Researcher: A binder at this site has to cover exposed aromatic and aliphatic side chains while also satisfying the charged and hydroxyl groups among them. The target is a DUF2007 domain-containing protein from Bacillales, and the binder is an antibody Fv.

Target sequence: MEKSFYYSVAWSEISYLKEALTAMEIPYVIEQDSDLLQLDAGHVALVFPDLPVRVYGGVHELFGSHGRRYPE

Starting design: VH: QVQLVQSGAEVKKPGSSVKVSCKASGYTSTDYSFSWVRQAPGQGLEYLGIIMPVFGLRNYNEKFKGRVTITADKSTSTAYMELSSLRSEDTAVYYCAREEYDPNYGVNDKYVWGQGTMVTVSS VL: DVVMTQSPLSLPVTLGQPASISCRSSQSLLGIRGITYLYWFQQRPGQSPRRLIYKASNRDSGVPDRFSGSGSGTDFTLKISRVEAEDVGVYYCMQGLESIPTFGQGTKLEIK

In silico complex, binder last:
Amino acid sequence: MEKSFYYSVAWSEISYLKEALTAMEIPYVIEQDSDLLQLDAGHVALVFPDLPVRVYGGVHELFGSHGRRYPE
Amino acid sequence: QVQLVQSGAEVKKPGSSVKVSCKASGYTSTDYSFSWVRQAPGQGLEYLGIIMPVFGLRNYNEKFKGRVTITADKSTSTAYMELSSLRSEDTAVYYCAREEYDPNYGVNDKYVWGQGTMVTVSS
Amino acid sequence: DVVMTQSPLSLPVTLGQPASISCRSSQSLLGIRGITYLYWFQQRPGQSPRRLIYKASNRDSGVPDRFSGSGSGTDFTLKISRVEAEDVGVYYCMQGLESIPTFGQGTKLEIK
């Protein structure tokens, strides 16, 4: 899966976000302890591929903000 | 009905290591986490760390970061906590806890504790 | 780390009377989708902890309805409407939003 953008999220929110993303059938991976990504302490990254605009709109609404560009 | 059974009490010398096991049985194996919490005699609860095996995620309390390792064996439904370089201050009851997530039946989670494992560190 | 502050730390209560325990967090426990990551645990003498309340106000399975949780943001309350002898023990609040959960100091409930 190509990596396009990500969100930094608190560890405890993963289960609830996973439930929402699974219901929306949105692909993602989780990254922890990455030197490439500048994550806050106690956070992990939810990493997404390029998504169609309509699908990205759902992700944006779920997180309440825009994702950050995945480095490279 | 989920049950967590921990390994037996341990007496250790300072500077050694201890590995405590926590076996889960009688449960639906969906998304879950294992947590480790300790309680020194007469004291409150202190979080050591957590593992989410499905995601391969581990998170440790920085107080214990260099000394604690939490692992899981999916085939036996068993979690482990290893604490190294033991000191007398590590004398405590060590609890495992398991939180289950059931996306098929709503948002109600199950949360279960093991019976506790007494670890005594003395010369 | 999120600091959880309980009051009172010692709570003598007459059997059959109500009890109330306060918990305050050093920062908001409101997460994404409006979920509040505040939990209450009971530890009876000589026993493992038991979860009573999850997500601020939801009773766990098998918890009597005399227990209720309330609050939002940084201020939370556990109430016992009519204290029974089996309620003796220590009650802990816990935040579960940050990656390392933290507990309050505990409130020891005793029958007077």
């Amino acid at each position: 899966m190509e990596k396009s953008f990500y969100y930094s999220v608190a560890w405890s929110e993963i289960s609830y976000l996973k439930e929402a993303l699974t219901a929306m059938e949105i692909p993602y991976v989780i990254e922890q302890d990455s030197d490439l990504l500048q994550l806050d302490a106690g956070h992990v990254a939810l990493v997404f591929p390029d998504l169609p605009v309509r699908v990205y709109g759902g992700v944006h609404e779920l997180f309440g903000s825009h994702g950050r560009r995945y480095p490279e | 009905q989920v049950q967590l059974v921990q390994s037996g009490a341990e007496v250790k010398k300072p500077g050694s290591s201890v590995k405590v096991s926590c076996k889960a049985s009688g449960y639906t194996s969906t998304d879950y986490s294992f947590s480790w919490v300790r309680q020194a005699p007469g004291q409150g609860l202190e979080y050591l760390g957590i593992i989410m095996p499905v995601f391969g995620l581990r998170n440790y309390n920085e107080k214990f970061k260099g000394r604690v390792t939490i692992t899981a064996d999916k085939s036996t439904s068993t979690a482990y906590m290893e604490l190294s370089s033991l000191r007398s201050e590590d004398t405590a009851v060590y609890y495992c806890a398991r939180e289950e997530y059931d996306p098929n039946y709503g948002v109600n989670d199950k949360y279960v504790w093991g019976q506790g494992t007494m670890v005594t560190v003395s010369s | 780390d999120v600091v959880m502050t309980q009051s009172p730390l010692s709570l003598p209560v007459t059997l059959g009377q109500p009890a109330s325990i306060s918990c305050r967090s050093s920062q908001s426990l409101l997460g994404i989708r409006g979920i509040t990551y505040l939990y209450w645990f009971q530890q009876r003498p000589g026993q493992s902890p038991r979860r009573l309340i999850y997500k601020a106000s939801n009773r766990d399975s098998g918890v009597p309805d005399r227990f209720s949780g309330s609050g939002s943001g940084t201020d939370f309350t556990l109430k016992i409407s009519r204290v029974e002898a089996e309620d003796v023990g220590v009650y802990y609040c816990m935040q579960g939003l940050e990656s390392i959960p933290t507990f309050g100091q505990g409130t020891k409930l005793e029958i007077k």

Modeller: The site centres on a helix running from W11 through E19. Target residues have no prefix, H: and L: mark the antibody's heavy and light chains, and numbering is sequential along each chain. None of these antibodies has been made or assayed, so every structure and binding effect is a prediction.

Researcher: What does H:R58Q do in CDR-H2?

Modeller: Computed binding stays about level, so the starting sequence remains the working design. H:R58 makes a backbone hydrogen bond to Q32, and glutamine keeps it. A bond through the main chain plausibly survives an exchange between these long polar side chains.

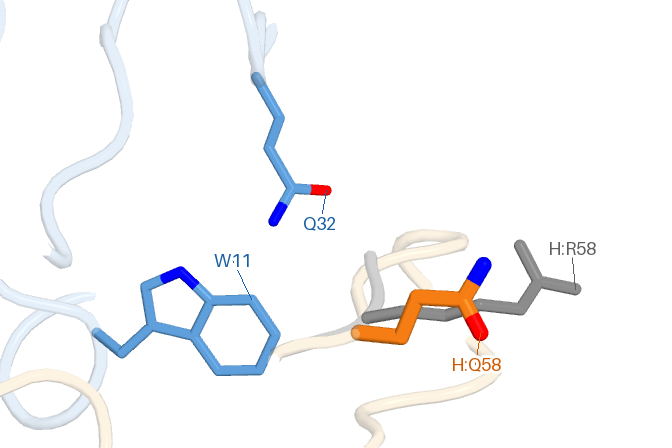
H:R58Q near W11 and Q32, with the old side chain in gray, the new one in orange and target residues in blue. Throughout, dashed lines are the polar contacts of just the one model drawn; some don't hold up in repeat predictions, and the text doesn't count them.

Researcher: And L:I32F, in CDR-L1?

Modeller: This candidate is predicted to bind about as tightly as the working design and is not kept. Isoleucine lies against E13 and L17, with a backbone hydrogen bond to E13. Phenylalanine preserves these contacts and also reaches V9 and F63. There seems to be room for a ring, but the added contact brings no evident gain.

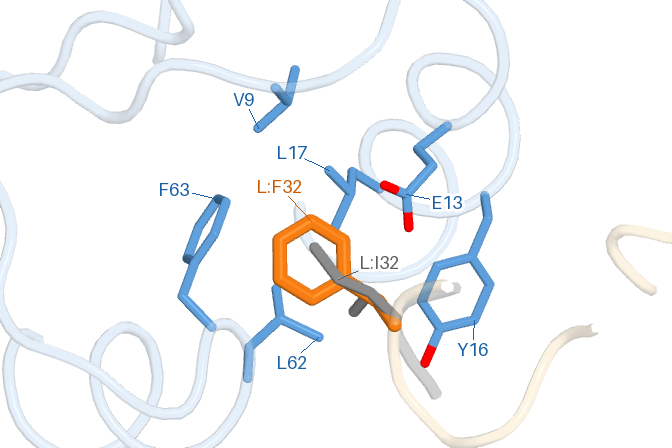
L:I32F among V9, E13, Y16, L17, L62 and F63.

Researcher: What about the neighbouring mutation L:G31L?

Modeller: Computed binding goes down, and glycine stays. L:G31 only grazes E13, and the leucine variant cannot be placed reliably on the target, so its contacts are unknown. The loop may need glycine's small size or backbone freedom.

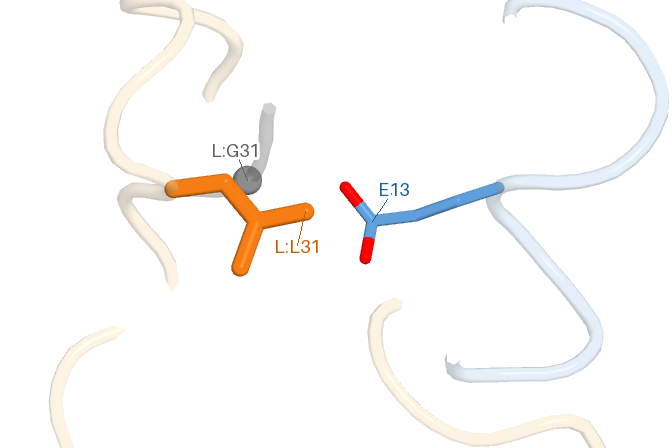
L:G31L beside E13, with the variant laid onto the earlier design's pose.

Researcher: How does L:R33L + L:E98D fare?

Modeller: It is predicted to bind more tightly and becomes the working design. L:R33 rests against L62, whereas leucine there also covers Y16 and L17, and nearby L:I32 picks up F63. In CDR-L3, L:E98 hardly meets S12, while the shorter aspartate hydrogen-bonds to H43. A nonpolar side chain on a nonpolar patch and a new polar bond could each help, and this pair does not separate them.

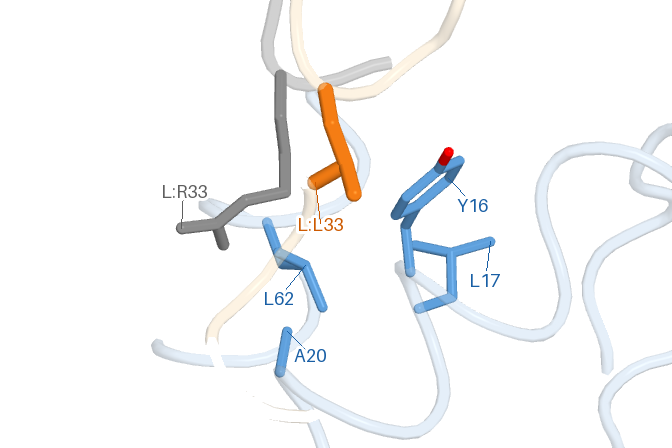
L:R33L with Y16, L17, A20 and L62.

Researcher: Back in CDR-H2, what comes of H:L57P + H:R58G?

Modeller: The pair lowers computed binding and is dropped. H:L57 contacts I14, I30 and Q32, but proline meets Q32 and D33, leaving the isoleucines. Glycine at H:58 loses the backbone bond to Q32. H:F55 gains such a bond, H:M52 reaches I14 and H:N59 reaches G42, apparently without making up the loss. A rigid proline beside a flexible glycine may reshape the loop.

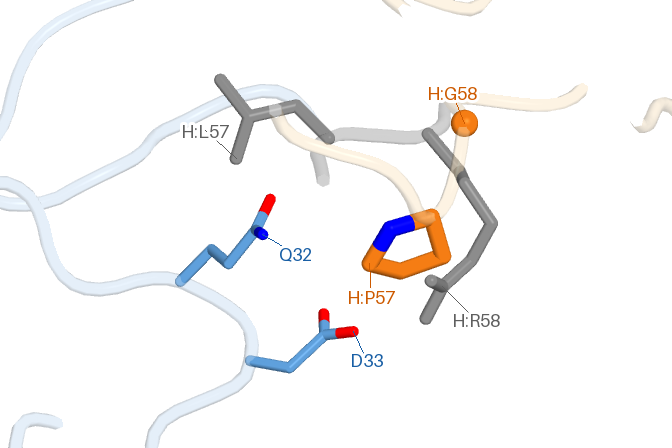
H:L57P + H:R58G near Q32 and D33, with the old binder laid onto the new pose.

Researcher: What happens with H:T30K in CDR-H1?

Modeller: Computed binding goes up, and the lysine joins the working design. Neither threonine nor lysine holds a steady contact with the target. Elsewhere, H:D31 settles against S15 and H:P103 against E19, while L:L33 loses L62. The effect may be indirect, through loop position or attraction to an acidic target, but the contacts do not establish a cause.

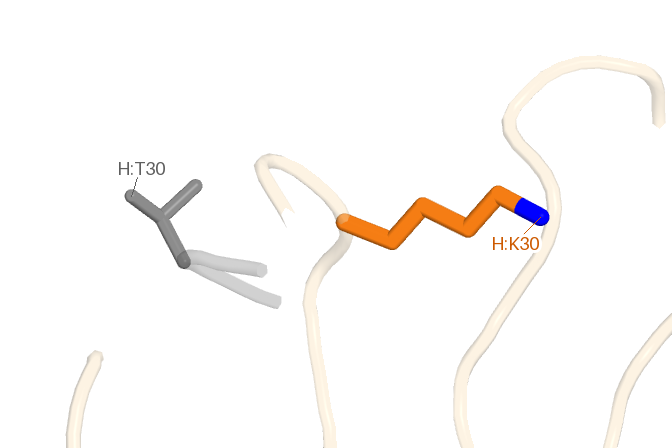
H:T30K, with the old binder laid onto the new pose and no target residue close enough to draw.

Researcher: What about L:I32K + L:L33R?

Modeller: That candidate is predicted to bind far more weakly, so both aliphatic residues stay. Lysine at L:32 keeps the contact and backbone bond with E13 but gives up V9 and F63. Arginine at L:33 keeps Y16 but loses L17. H:F55 and H:Y101 also lose contacts along the helix, despite gains elsewhere. The likely problem is placing charges, which prefer water, over a hydrophobic patch.

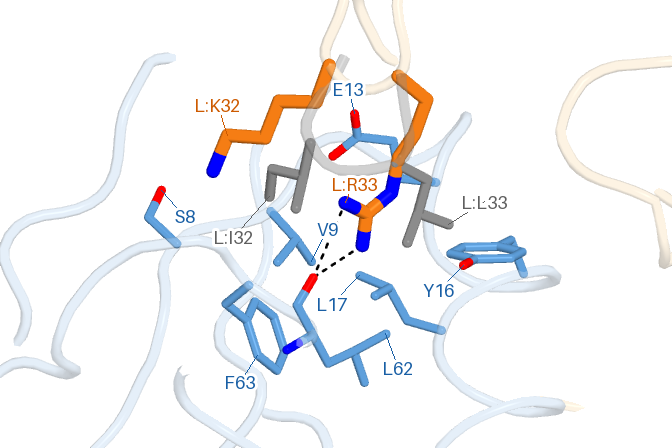
L:I32K + L:L33R facing V9, E13, Y16, L17, L62 and F63.

Researcher: How does H:F55L + H:G56S compare?

Modeller: Predicted binding is essentially unchanged, as is the working design. The H:F55 ring spans I14, S15, K18 and I30, while leucine reaches only K18. H:56 just brushes Q32 as either glycine or serine. H:M52 and H:L57 now meet I14, and H:L57 also meets I30, so neighbours may cover what the ring vacates.

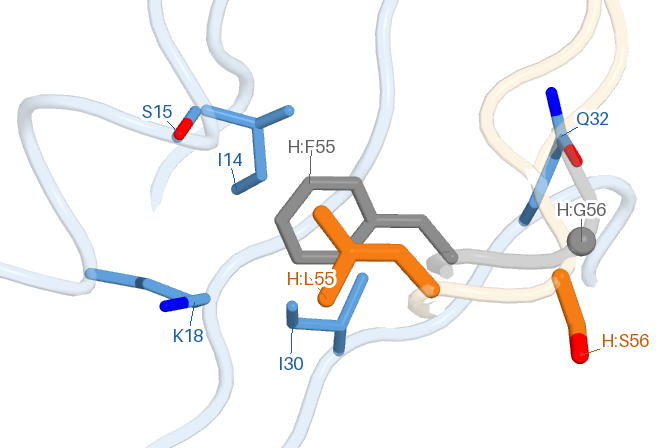
H:F55L + H:G56S with I14, S15, K18, I30 and Q32.

Researcher: And H:L57I + H:N59Y?

Modeller: Computed binding again holds about steady, and neither mutation is carried forward. H:L57 touches W11 in the working design, whereas isoleucine touches I14 and V44. H:N59 only skims W11 and G42, while tyrosine lies against A41 and G42. H:Y105 gains contact with E19 as H:P103 loses it. This looks like an exchange of comparable contacts.

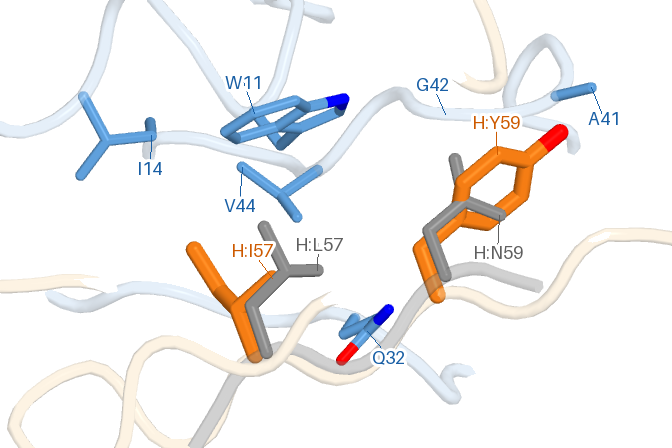
H:L57I + H:N59Y near W11, I14, Q32, A41, G42 and V44.

Researcher: What does H:D31N + L:Y37K do?

Modeller: Computed binding goes down sharply, and the candidate is set aside. H:D31 forms a salt bridge with K18 and a hydrogen bond to S15, although it sits near the like charge of E19. L:Y37, in CDR-L1, lies across S12, E13 and Y16 and hydrogen-bonds to E13. The variant has no dependable modelled position, so its contacts cannot be read. Losing the charge, the ring or both could be responsible.

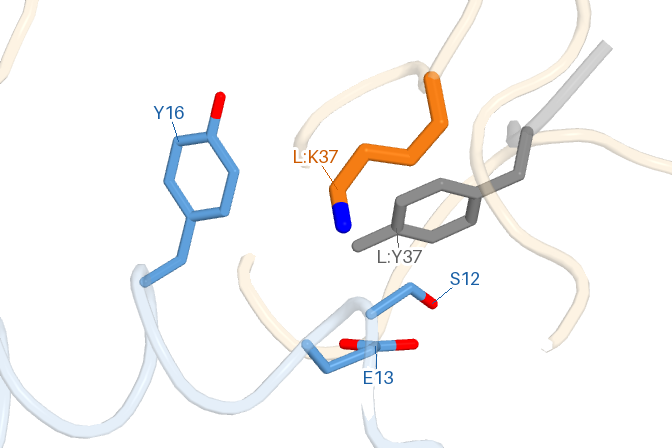
L:Y37K with S12, E13 and Y16.

Researcher: What is the result for L:L33Q + L:Y37F?

Modeller: It is predicted to bind much more weakly, so the working design stands. Glutamine still touches Y16 and L17, and phenylalanine still covers S12, E13 and Y16. However, the tyrosine's hydrogen bond to E13 disappears, and H:D31 and H:F55 lose their hold on S15. The missing hydroxyl and a polar amide on a nonpolar patch are both plausible costs. Touching the same residues need not mean suiting them equally well.

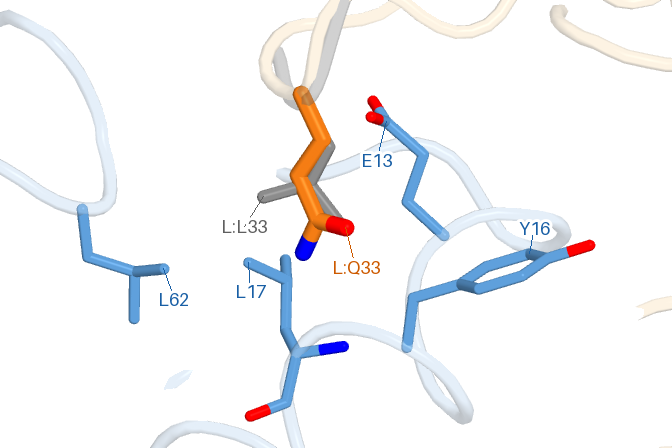
L:L33Q beside E13, Y16, L17 and L62.

Researcher: How about H:M52W + L:P101F?

Modeller: With these, computed binding falls, and neither is retained. H:M52 and L:P101 both rest against W11. Tryptophan keeps W11 and extends to I14 and S15, while phenylalanine meets S12 instead of W11. Meanwhile H:F55 loses I14 and H:D31 no longer sits against S15. The larger rings may be displacing existing contacts more than adding to them.

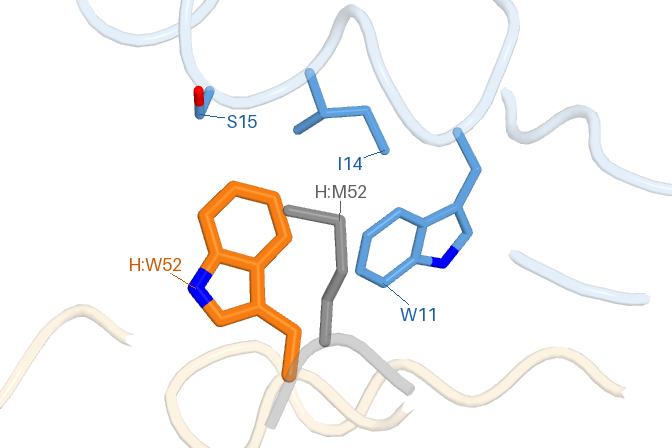
H:M52W with W11, I14 and S15.

Researcher: What follows from H:D102S + L:P101N?

Modeller: This candidate is predicted to bind far more tightly and becomes the working design. H:D102, in CDR-H3, only grazes Y16, and L:P101 touches W11, but neither replacement has a steady target contact. Elsewhere, H:L57 gains I30, H:N59 gains W11 and L:L33 gains E13, while H:F55 loses S15 and both H:Y101 and H:D109 lose interactions with Y16. These shifts do not clearly explain so large an effect. Removing a negative charge near an acidic target, or letting the loops resettle, might contribute, but neither mutation can be credited alone.

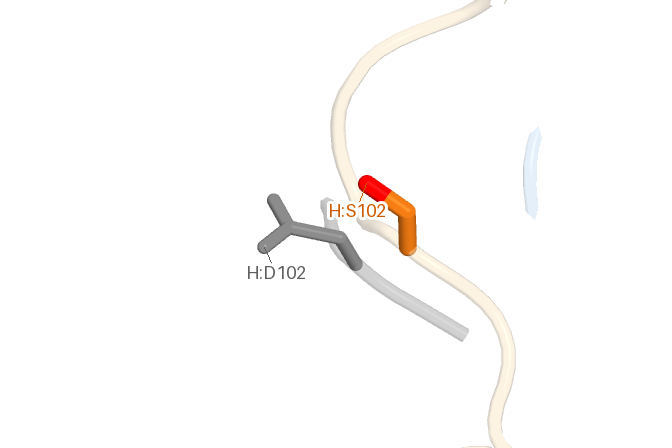
H:D102S, with no target residue near enough to be drawn.

Researcher: And H:F55Y + L:Y37K?

Modeller: Computed binding goes down, so the pair is not adopted. Tyrosine at H:55 keeps the ring's contacts with I14, K18 and I30 and adds a hydrogen bond to K18. Lysine at L:37 still touches E13 but hydrogen-bonds to S12 instead, and L:G96 loses its backbone bond to S12. Every candidate replacing L:Y37 is predicted to bind more weakly, which points to that tyrosine, though each also carries another mutation.

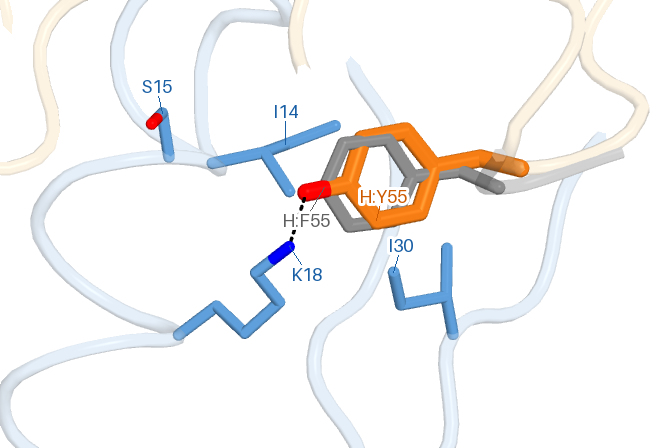
H:F55Y among I14, S15, K18 and I30.

Researcher: What does H:L57D + H:N59S give?

Modeller: It is predicted to bind far more weakly and is discarded. H:L57 nestles among W11, I30, Q32 and V44, and H:N59 lies against W11. No trustworthy arrangement emerges for the variant. A carboxylate is probably costly in such nonpolar surroundings, and serine may be too short to reach W11.

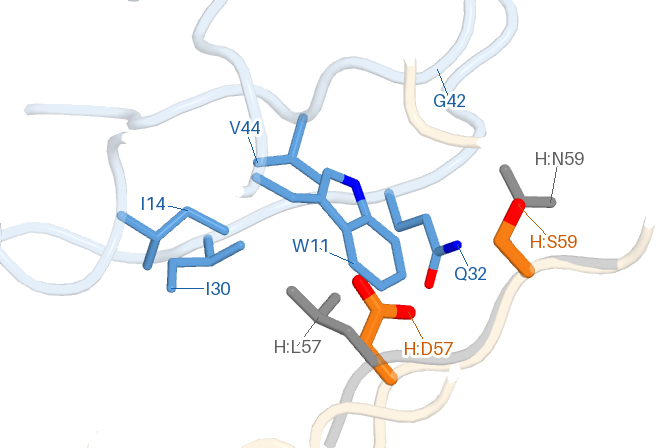
H:L57D + H:N59S near W11, I14, I30, Q32, G42 and V44, with the variant laid onto the earlier design's pose.

Researcher: Which design comes out best overall?

Modeller: The one carrying H:T30K + H:D102S + L:R33L + L:E98D + L:P101N. It is predicted to bind far more tightly than the start, and its interface is modelled with confidence.

Final design: VH: QVQLVQSGAEVKKPGSSVKVSCKASGYTSKDYSFSWVRQAPGQGLEYLGIIMPVFGLRNYNEKFKGRVTITADKSTSTAYMELSSLRSEDTAVYYCAREEYSPNYGVNDKYVWGQGTMVTVSS VL: DVVMTQSPLSLPVTLGQPASISCRSSQSLLGILGITYLYWFQQRPGQSPRRLIYKASNRDSGVPDRFSGSGSGTDFTLKISRVEAEDVGVYYCMQGLDSINTFGQGTKLEIK

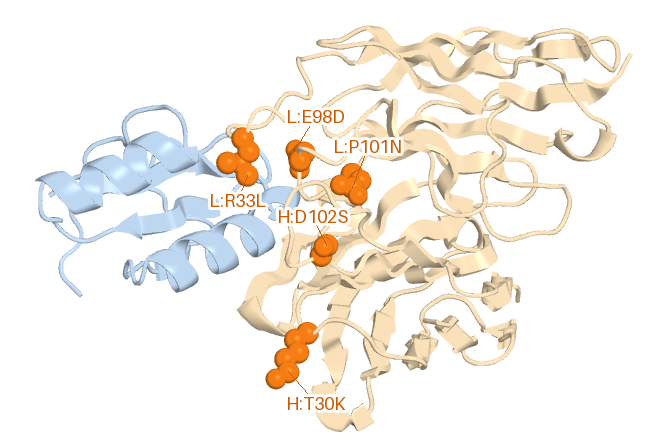
The whole final complex, with the target in pale blue, the binder in pale orange and side chains that differ from the start as orange spheres.

Researcher: So what does this target want from a binder?

Modeller: The predictions favor nonpolar cover on both sides of the helix. On one side, H:I50, H:M52 and H:L57, joined by H:N59, gather around W11, while H:F55 covers I14, K18 and I30. Candidates with leucine at H:55 or isoleucine at H:57 hold level. On the other side, they favor isoleucine or phenylalanine at L:32, near F63, and leucine at L:33, against Y16 and L17.

Along the helix, they favor keeping the polar partners: tyrosine at L:37 for E13, aspartate at H:31 for S15 and K18, and the backbone of L:G96 for S12. Backbone bonds from H:58 to Q32 and from L:S99 to G42 line the edge. Lysine at H:30, and serine at H:102 together with asparagine at L:101, also raise computed binding without steady target contact.

The predictions argue against charge at H:57, charged or polar side chains at L:32 and L:33, leucine in place of L:G31, proline and glycine together at H:57 and H:58, and large rings together at H:52 and L:101. Most of this evidence comes from paired mutations, so it supports the overall pattern more firmly than any single residue.